# Side-chain changes in a minibinder against Nocardiopsis GrpE

A methionine on a short strand, with a proline, a phenylalanine and two leucines nearby, marked the site studied on the nucleotide exchange factor GrpE from Nocardiopsis. All structures and binding effects described here were computed, so they are plausible estimates and not measurements.

Target sequence: MNPDEPVAPPETETDPCQEALTRLGQLQDLFVRRLSEDRDKRHLIEDLSDRLRAAEDGVVQEYLTPFVIGAARIIDRIDARAFTEAEAGHPPGSPGEQHLAFVRSLGSELVSLLEQHGVEQVRARVDDPFDPHLHDMVHLHGARAAHGSLRVHAVLRRGFQYRSRLLRPVRVVASVAAEGTEHPAP

Starting binder, 68 residues: MKFRDEEDRRLFNEAPGLEPVLRKDPEAFERFARLFFEAVRSGALSEEELQKKAKIYQKLRRLYRRRR

Predicted structure:
């Protein structure tokens, strides 16, 4: 056998150009398949993320919301007592003033406990724009119908939210104010 | 006050008589609510009419919040 003779054609010499083109086609096919799999994985991740978010929302709605509503009703009772005691006009240093301070401290402590767990008060101040998604208007303050916008006239009851989810709206009295109304001093 | 179509005009102007419809159709209520806020901006209503529509808005908004 001649030592210089190449290996038998079936084993040694497929056309090098043809083999390179075959390999490039195989790489191209593999690359396309990989891109399709990556797209499918991204869609699955998005779907699983959506389903997880829906399950978390269900837990918030079923368990957290009723608990926070119950706590908020206790805070409402504390606020009502603090209002009554403030109306009584207790002298400075009196036992009545000390009782009022204690009642207020309980309210602050409960609000702080809710905040520690991600339940925040909905911001509402007099003259804020009325926001129908956050505010529950129980009364429209009597005023002339001037063209303008609804504003918060009084805050009657605190609202609470968890992250971006409203648990309880702020209860307000609204009024109509002219657009561009100057903000009076508090 | 300018309305986009006849349905909006009817919902807004006849709202006291259409309260049962607004109770059953959340989309109709949201159209009414939008028109109520537009009436505030435009000043098109007397104070008496504004108060009447405000009461309808208040009642139905609380109703729909309770259903959620």

Residues numbered 130 and above belong to the target, and lower numbers to the binder. Initially, the binder's second helix lay against target F130, P132 and L150, while its third ran past that methionine, M137, and L140. Each trial altered the best design so far, called the incumbent.

## Trial 1: E47->G

Binder E47, in the third helix, rested on target A143 and hydrogen-bonded to its backbone. The predicted effect of E47->G was reduced target engagement. Glycine only grazed A143 and R144. Losing the hydrogen bond probably mattered, as may glycine's poor helix propensity, and the change was dropped.

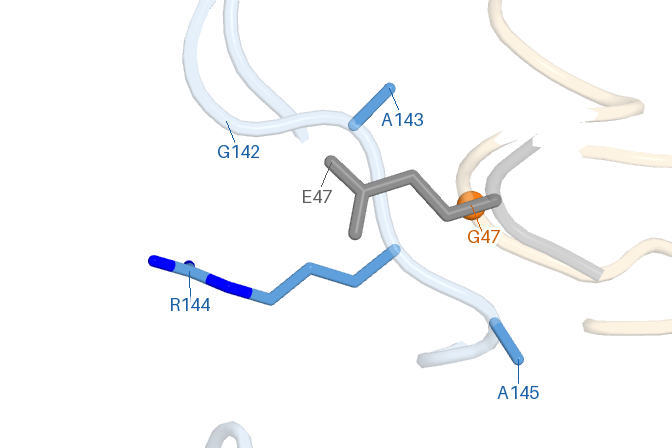
E47->G beside target G142, A143, R144 and A145, with the old side chain in gray, the new one in orange and target residues in blue. Only one of the repeated predictions is pictured each time, with dashes for its possible hydrogen bonds; some don't hold up in repeat predictions, and the text doesn't count them.

## Trial 2: A33->M, V40->A and E47->D

In the second helix, binder A33 had no lasting target contact, while V40 lay against target S149, L150 and V176 and shared a backbone hydrogen bond with G148. E47 again held A143. The expected effect on affinity was detrimental. M33 stayed clear of the target, A40 kept only L150, and D47 merely brushed G142. Contacts gained elsewhere evidently did not compensate, but no single change could be blamed, and none was kept.

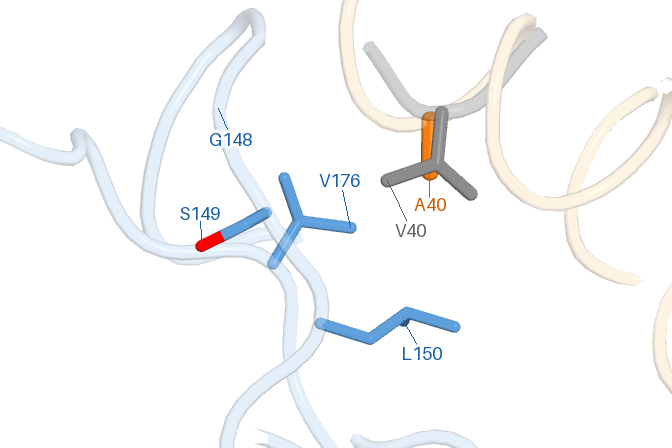
V40->A with target G148, S149, L150 and V176.

## Trial 3: A54->Q

Binder A54, midway along the third helix, sat against target L140. A54->Q amounted to a large downgrade in predicted binding and was discarded. The variant could not be placed reliably, suggesting that glutamine was too large for the space at L140.

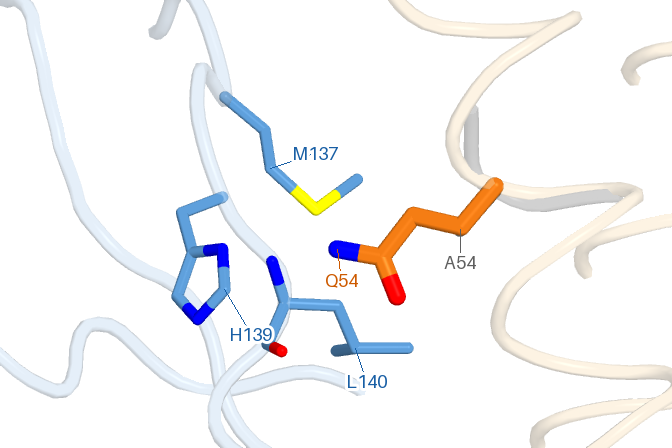
A54->Q, overlaid on the incumbent's pose, with target M137, H139 and L140.

## Trial 4: Y57->W

Binder Y57, a turn further along, leaned on target M137. After Y57->W, the binder was predicted to hold the target more loosely than the incumbent did. Tryptophan reached F130 and P132 as well as M137, and binder R61 and R62 gained hydrogen bonds to the target backbone, but Q58 lost V138 and R65 lost its bond to H135. The larger ring may have unsettled its neighbors, and tyrosine stayed.

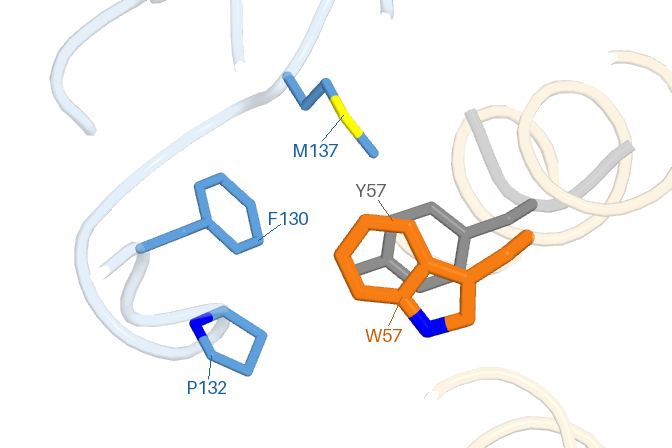
Y57->W with target F130, P132 and M137.

## Trial 5: A54->L

Leucine next replaced the binder alanine that faced target L140. Modelled engagement fell relative to the incumbent. The binder shifted: L54 met M137, and V40 moved to L140, giving up G148, S149 and V176. As with glutamine, extra bulk seemed to prevent the helix from sitting close, so alanine was retained.

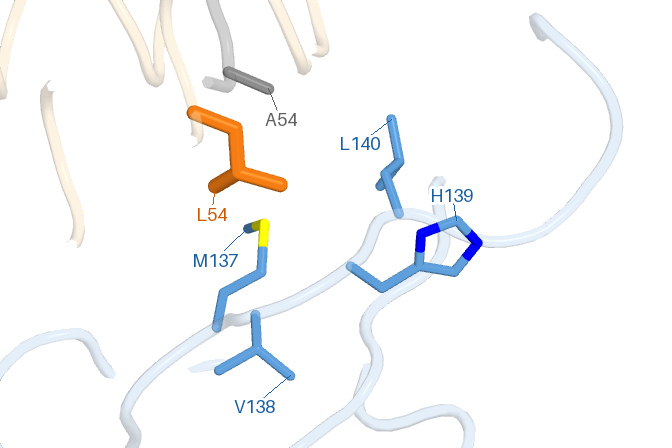
A54->L with target M137, V138, H139 and L140.

## Trial 6: R62->E

Binder R62, late in the third helix, lightly touched target D136, M137 and V138. The predicted effect of R62->E on affinity was unfavorable. Glutamate made no persistent contact, and binder R65 lost its hydrogen bond to H135, although F36 gained M137. Reversing the charge near the acidic D136 may have been the cost, and arginine remained.

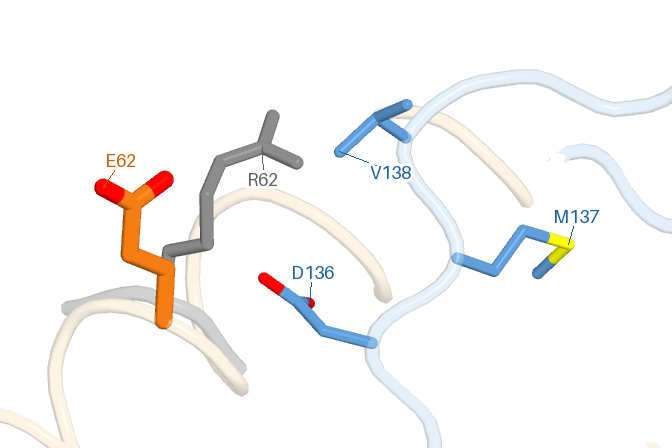
R62->E with target D136, M137 and V138.

## Trial 7: R41->L, L50->Y and Y57->W

Binder R41, in the second helix, skimmed target H147, G148 and E179. In the third, L50 lay on L140 and Y57 on M137. The set was a major downgrade to computed binding and was rejected. No dependable binding arrangement emerged. W57 had been unfavorable alone, and tyrosine might have crowded L140, but the contributions could not be separated.

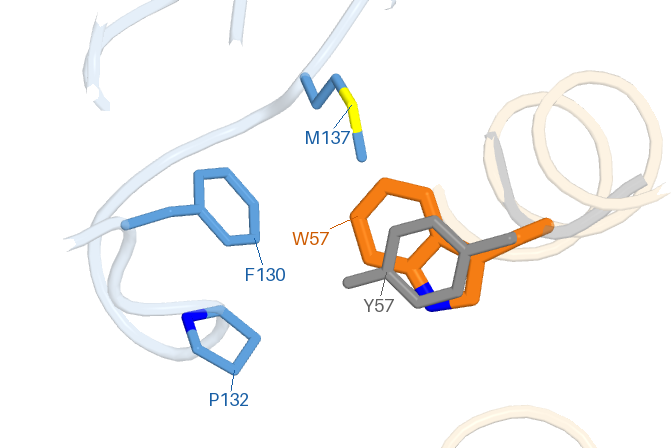
Y57->W, overlaid on the incumbent's pose, with target F130, P132 and M137.

## Trial 8: S42->Q, Q58->F and R62->K

Binder S42, in the second helix, just reached target H147. Q58, in the third, rested against M137 and V138, beside the marginal contacts of R62. After these changes, the predicted hold was far looser than the incumbent's. The binder's position was uncertain, leaving no contacts to explain the result. A rigid phenyl ring may have fitted poorly along the strand, though it was not tested alone. The set was dropped.

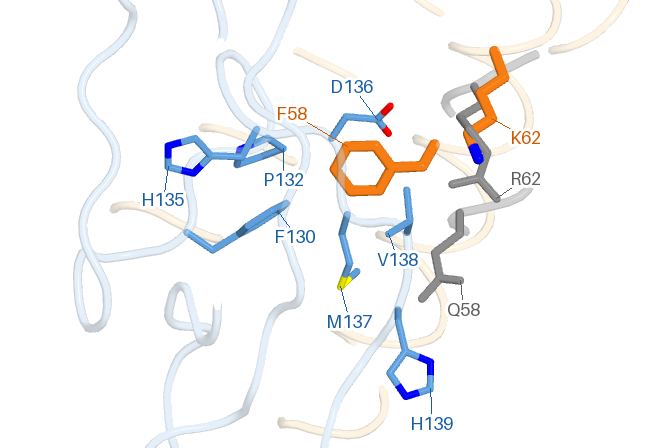
Q58->F and R62->K with target F130, P132 and H135 through H139.

## Trial 9: R41->L, Q58->R and R62->I

These changes replaced binder R41 at the fringe of target G148 and E179, Q58 against M137 and V138, and R62 near D136. Predicted engagement was greatly reduced, and the incumbent stood. The model gave no trustworthy placement. Arginine had been exchanged for nonpolar residues near two target acids, a possible cause that could not be distinguished from the change at 58.

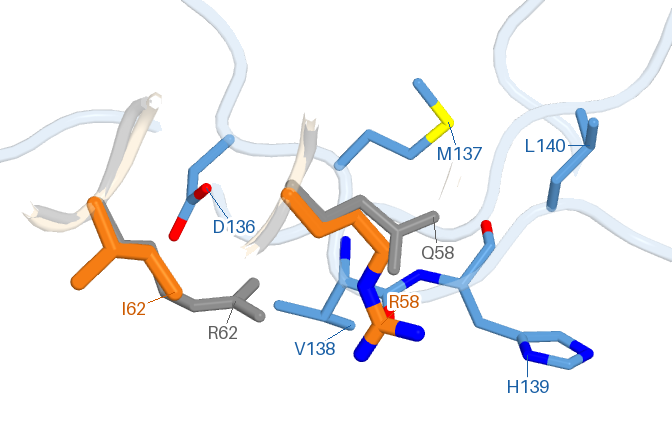
Q58->R and R62->I, overlaid on the incumbent's pose, with target D136 through L140.

## Trial 10: F37->L, R41->K and R62->P

Binder F37, in the second helix, nestled against target F130, P132 and L150, whereas R41 and R62 made only glancing contacts. The expected effect on affinity was strongly detrimental, and none of the changes was kept. The complex had no well-defined arrangement. Loss of the aromatic ring and a proline within the third helix were both plausible causes.

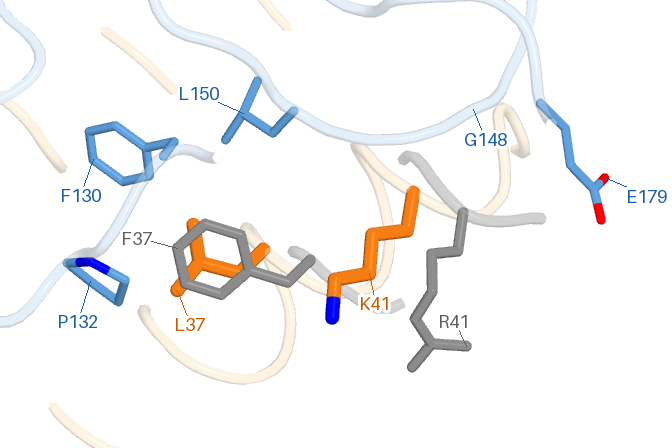
F37->L and R41->K with target F130, P132, G148, L150 and E179.

## Trial 11: F37->L

This trial changed only the binder phenylalanine spanning target F130, P132 and L150. F37->L was a large predicted downgrade and was set aside. Leucine retained L150 but lost F130 and P132. Hydrophobicity alone appeared insufficient: this patch probably needed the reach and flat face of a ring. The change could by itself have accounted for much of the preceding result.

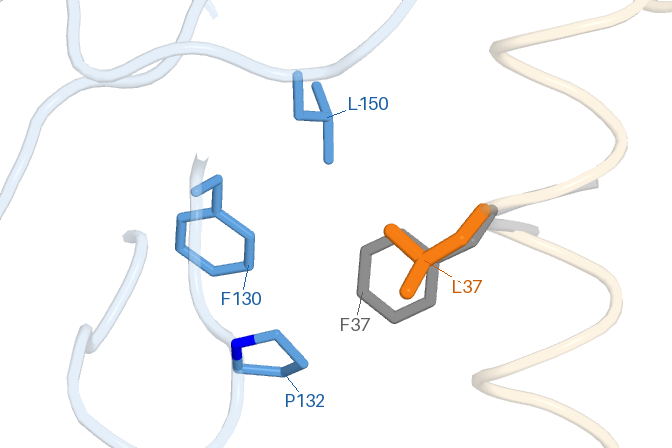
F37->L with target F130, P132 and L150.

## Trial 12: S42->L, E47->D and R65->Y

Binder S42 bordered target H147, and E47 bonded to A143. R65, near the end of the third helix, formed a salt bridge with D136, hydrogen-bonded to the backbone of P132 and H135, and touched P169. With all three replaced, the modelled hold was much looser, so the starting design remained the incumbent. The variant could not be positioned with confidence. Tyrosine cannot supply arginine's charge, a likely contributor, although this was not isolated.

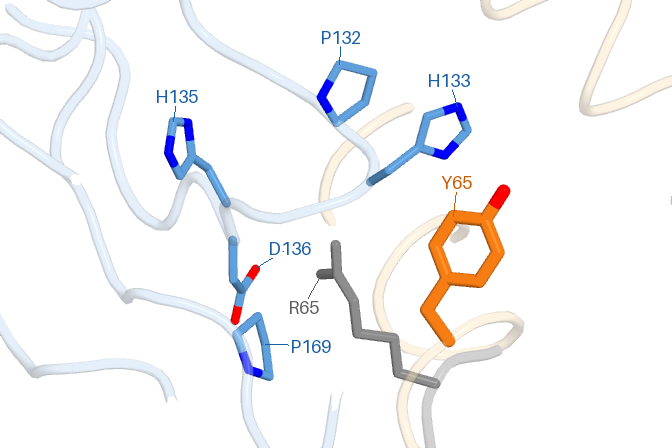
R65->Y with target P132, H133, H135, D136 and P169.

## Trial 13: R61->Q

Binder R61, in the third helix between Y57 and R65, had no sustained target contact. R61->Q improved predicted engagement, and the variant became the incumbent. Glutamine hydrogen-bonded to the backbone of P132, H135 and M137 and lay against D136. Binder Y57 also gained F130, and R65 a bond to the H133 backbone. The shorter amide, both a donor and an acceptor, apparently matched the exposed backbone better than arginine had.

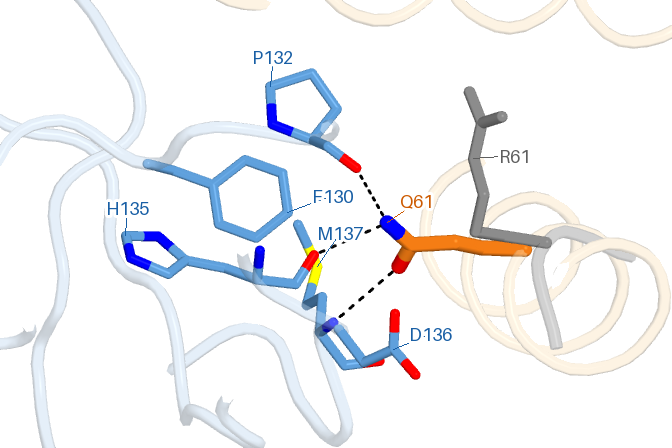
R61->Q with target F130, P132, H135, D136 and M137.

## Trial 14: G17->A, F32->Y and R41->E

Binder G17, in the first helix, and F32, in the second, had no regular target contact. In the new incumbent, R41 shared a backbone hydrogen bond with target G148 and formed a salt bridge with E179. The predicted effect on affinity was beneficial, and all three changes were carried forward.

A17 and Y32 remained off the interface. E41 kept the G148 bond and added a backbone hydrogen bond to H147, but placed a negative charge near E179. The contacts therefore did not clearly explain the gain. Alanine may have steadied the first helix, but no change could be credited individually.

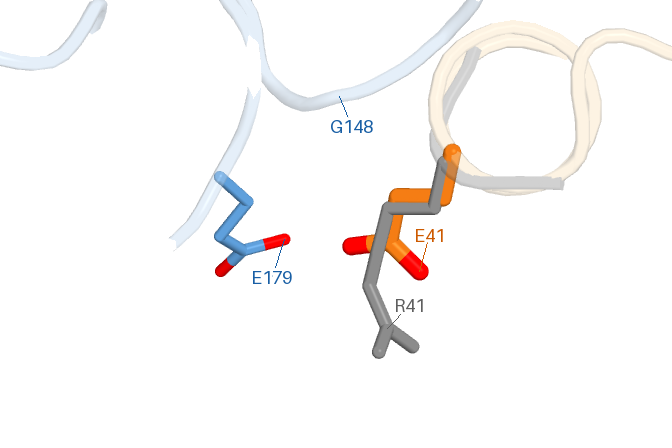
R41->E with target G148 and E179.

## Trial 15: V40->A

Binder V40 still touched target S149, L150 and V176 and bonded to G148 through its backbone. V40->A was about neutral for predicted binding, so valine stayed. Alanine kept only L150, binder Q51 lost its packing on L140, and Y57 lost F130. However, F36 gained M137, and E41 settled against G148 and S149, no longer close to E179. These adjustments may have offset the losses.

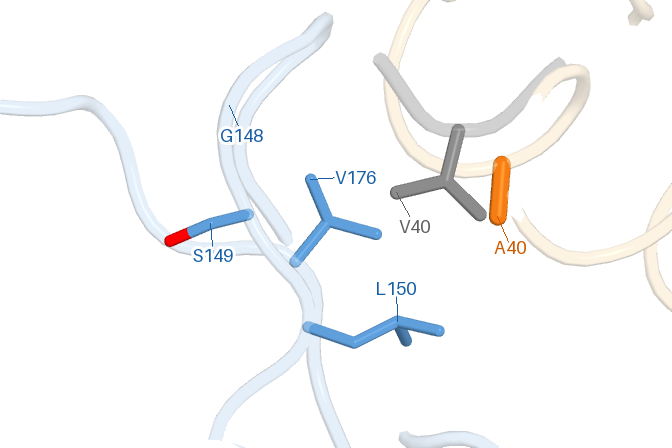
V40->A with target G148, S149, L150 and V176.

## Trial 16: F36->K

Binder F36, in the second helix, made only faint contact with target M137 and L150. After F36->K, the binder was expected to hold on far more loosely, and the change was rejected. No credible pose was obtained. So slight a contact did not explain the loss; the ring may have supported the binder's own core, or a charge may have been unwelcome beside these nonpolar residues.

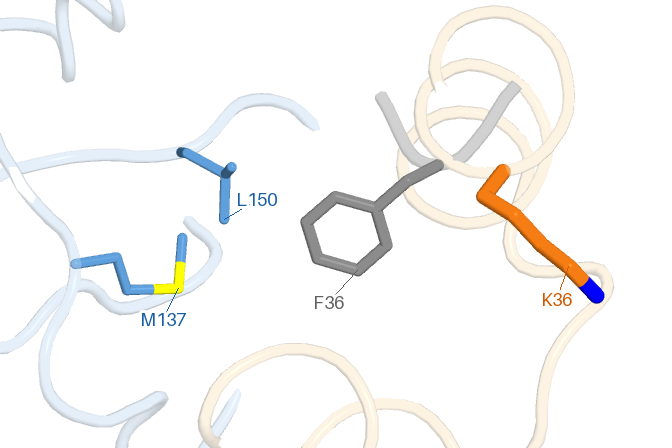
F36->K, overlaid on the incumbent's pose, with target M137 and L150.

## Trial 17: L50->P

Binder L50, early in the third helix, pressed against target L140. L50->P sharply reduced predicted engagement and was not kept. Proline scarcely reached L140 and A143, and binder Q51 and Q61 lost their packing against L140 and D136, respectively. Proline probably both removed hydrophobic cover and distorted the helix.

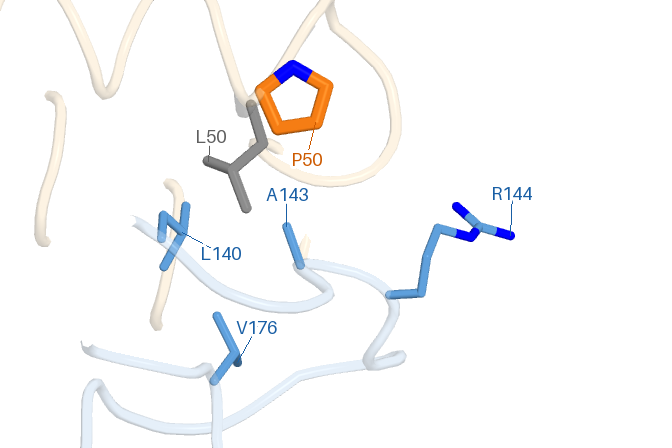
L50->P with target L140, A143, R144 and V176.

## Final design

The best design came from trial 14 and carried G17->A, F32->Y, R41->E and R61->Q. It was predicted to bind far better than the start, with a confidently modelled interface.

Final sequence: MKFRDEEDRRLFNEAPALEPVLRKDPEAFERYARLFFEAVESGALSEEELQKKAKIYQKLQRLYRRRR

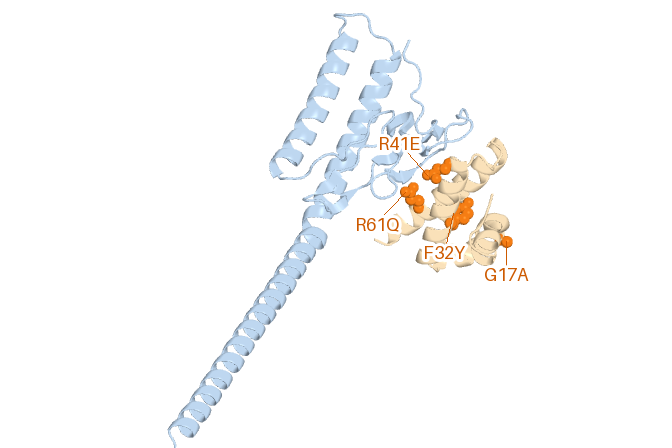
The final complex, with the target in pale blue, the binder in pale orange and side chains that differ from the start as orange spheres.

## What the target wants from a binder

The predictions favored phenylalanine at binder position 37, spanning target F130, P132 and L150, with the neighboring F36 preserved. Around target L140, they favored leucine at 50 and a small residue at 54, alongside Q51 bonding to the backbone. Tyrosine at 57 suited M137 better than tryptophan did. Position 40 accepted valine or alanine against L150.

Along target P132 through M137, the predictions favored polar side chains that reached the backbone, most clearly glutamine at 61. R65 paired with D136 and Q58 lay along the strand, though neither was changed alone. Glutamate at 47 was preferred to glycine, although its A143 contact was not evident in the final model.

The predictions argued against bulk at 54, leucine at 37, lysine at 36, proline at 50 and glutamate at 62, near target D136.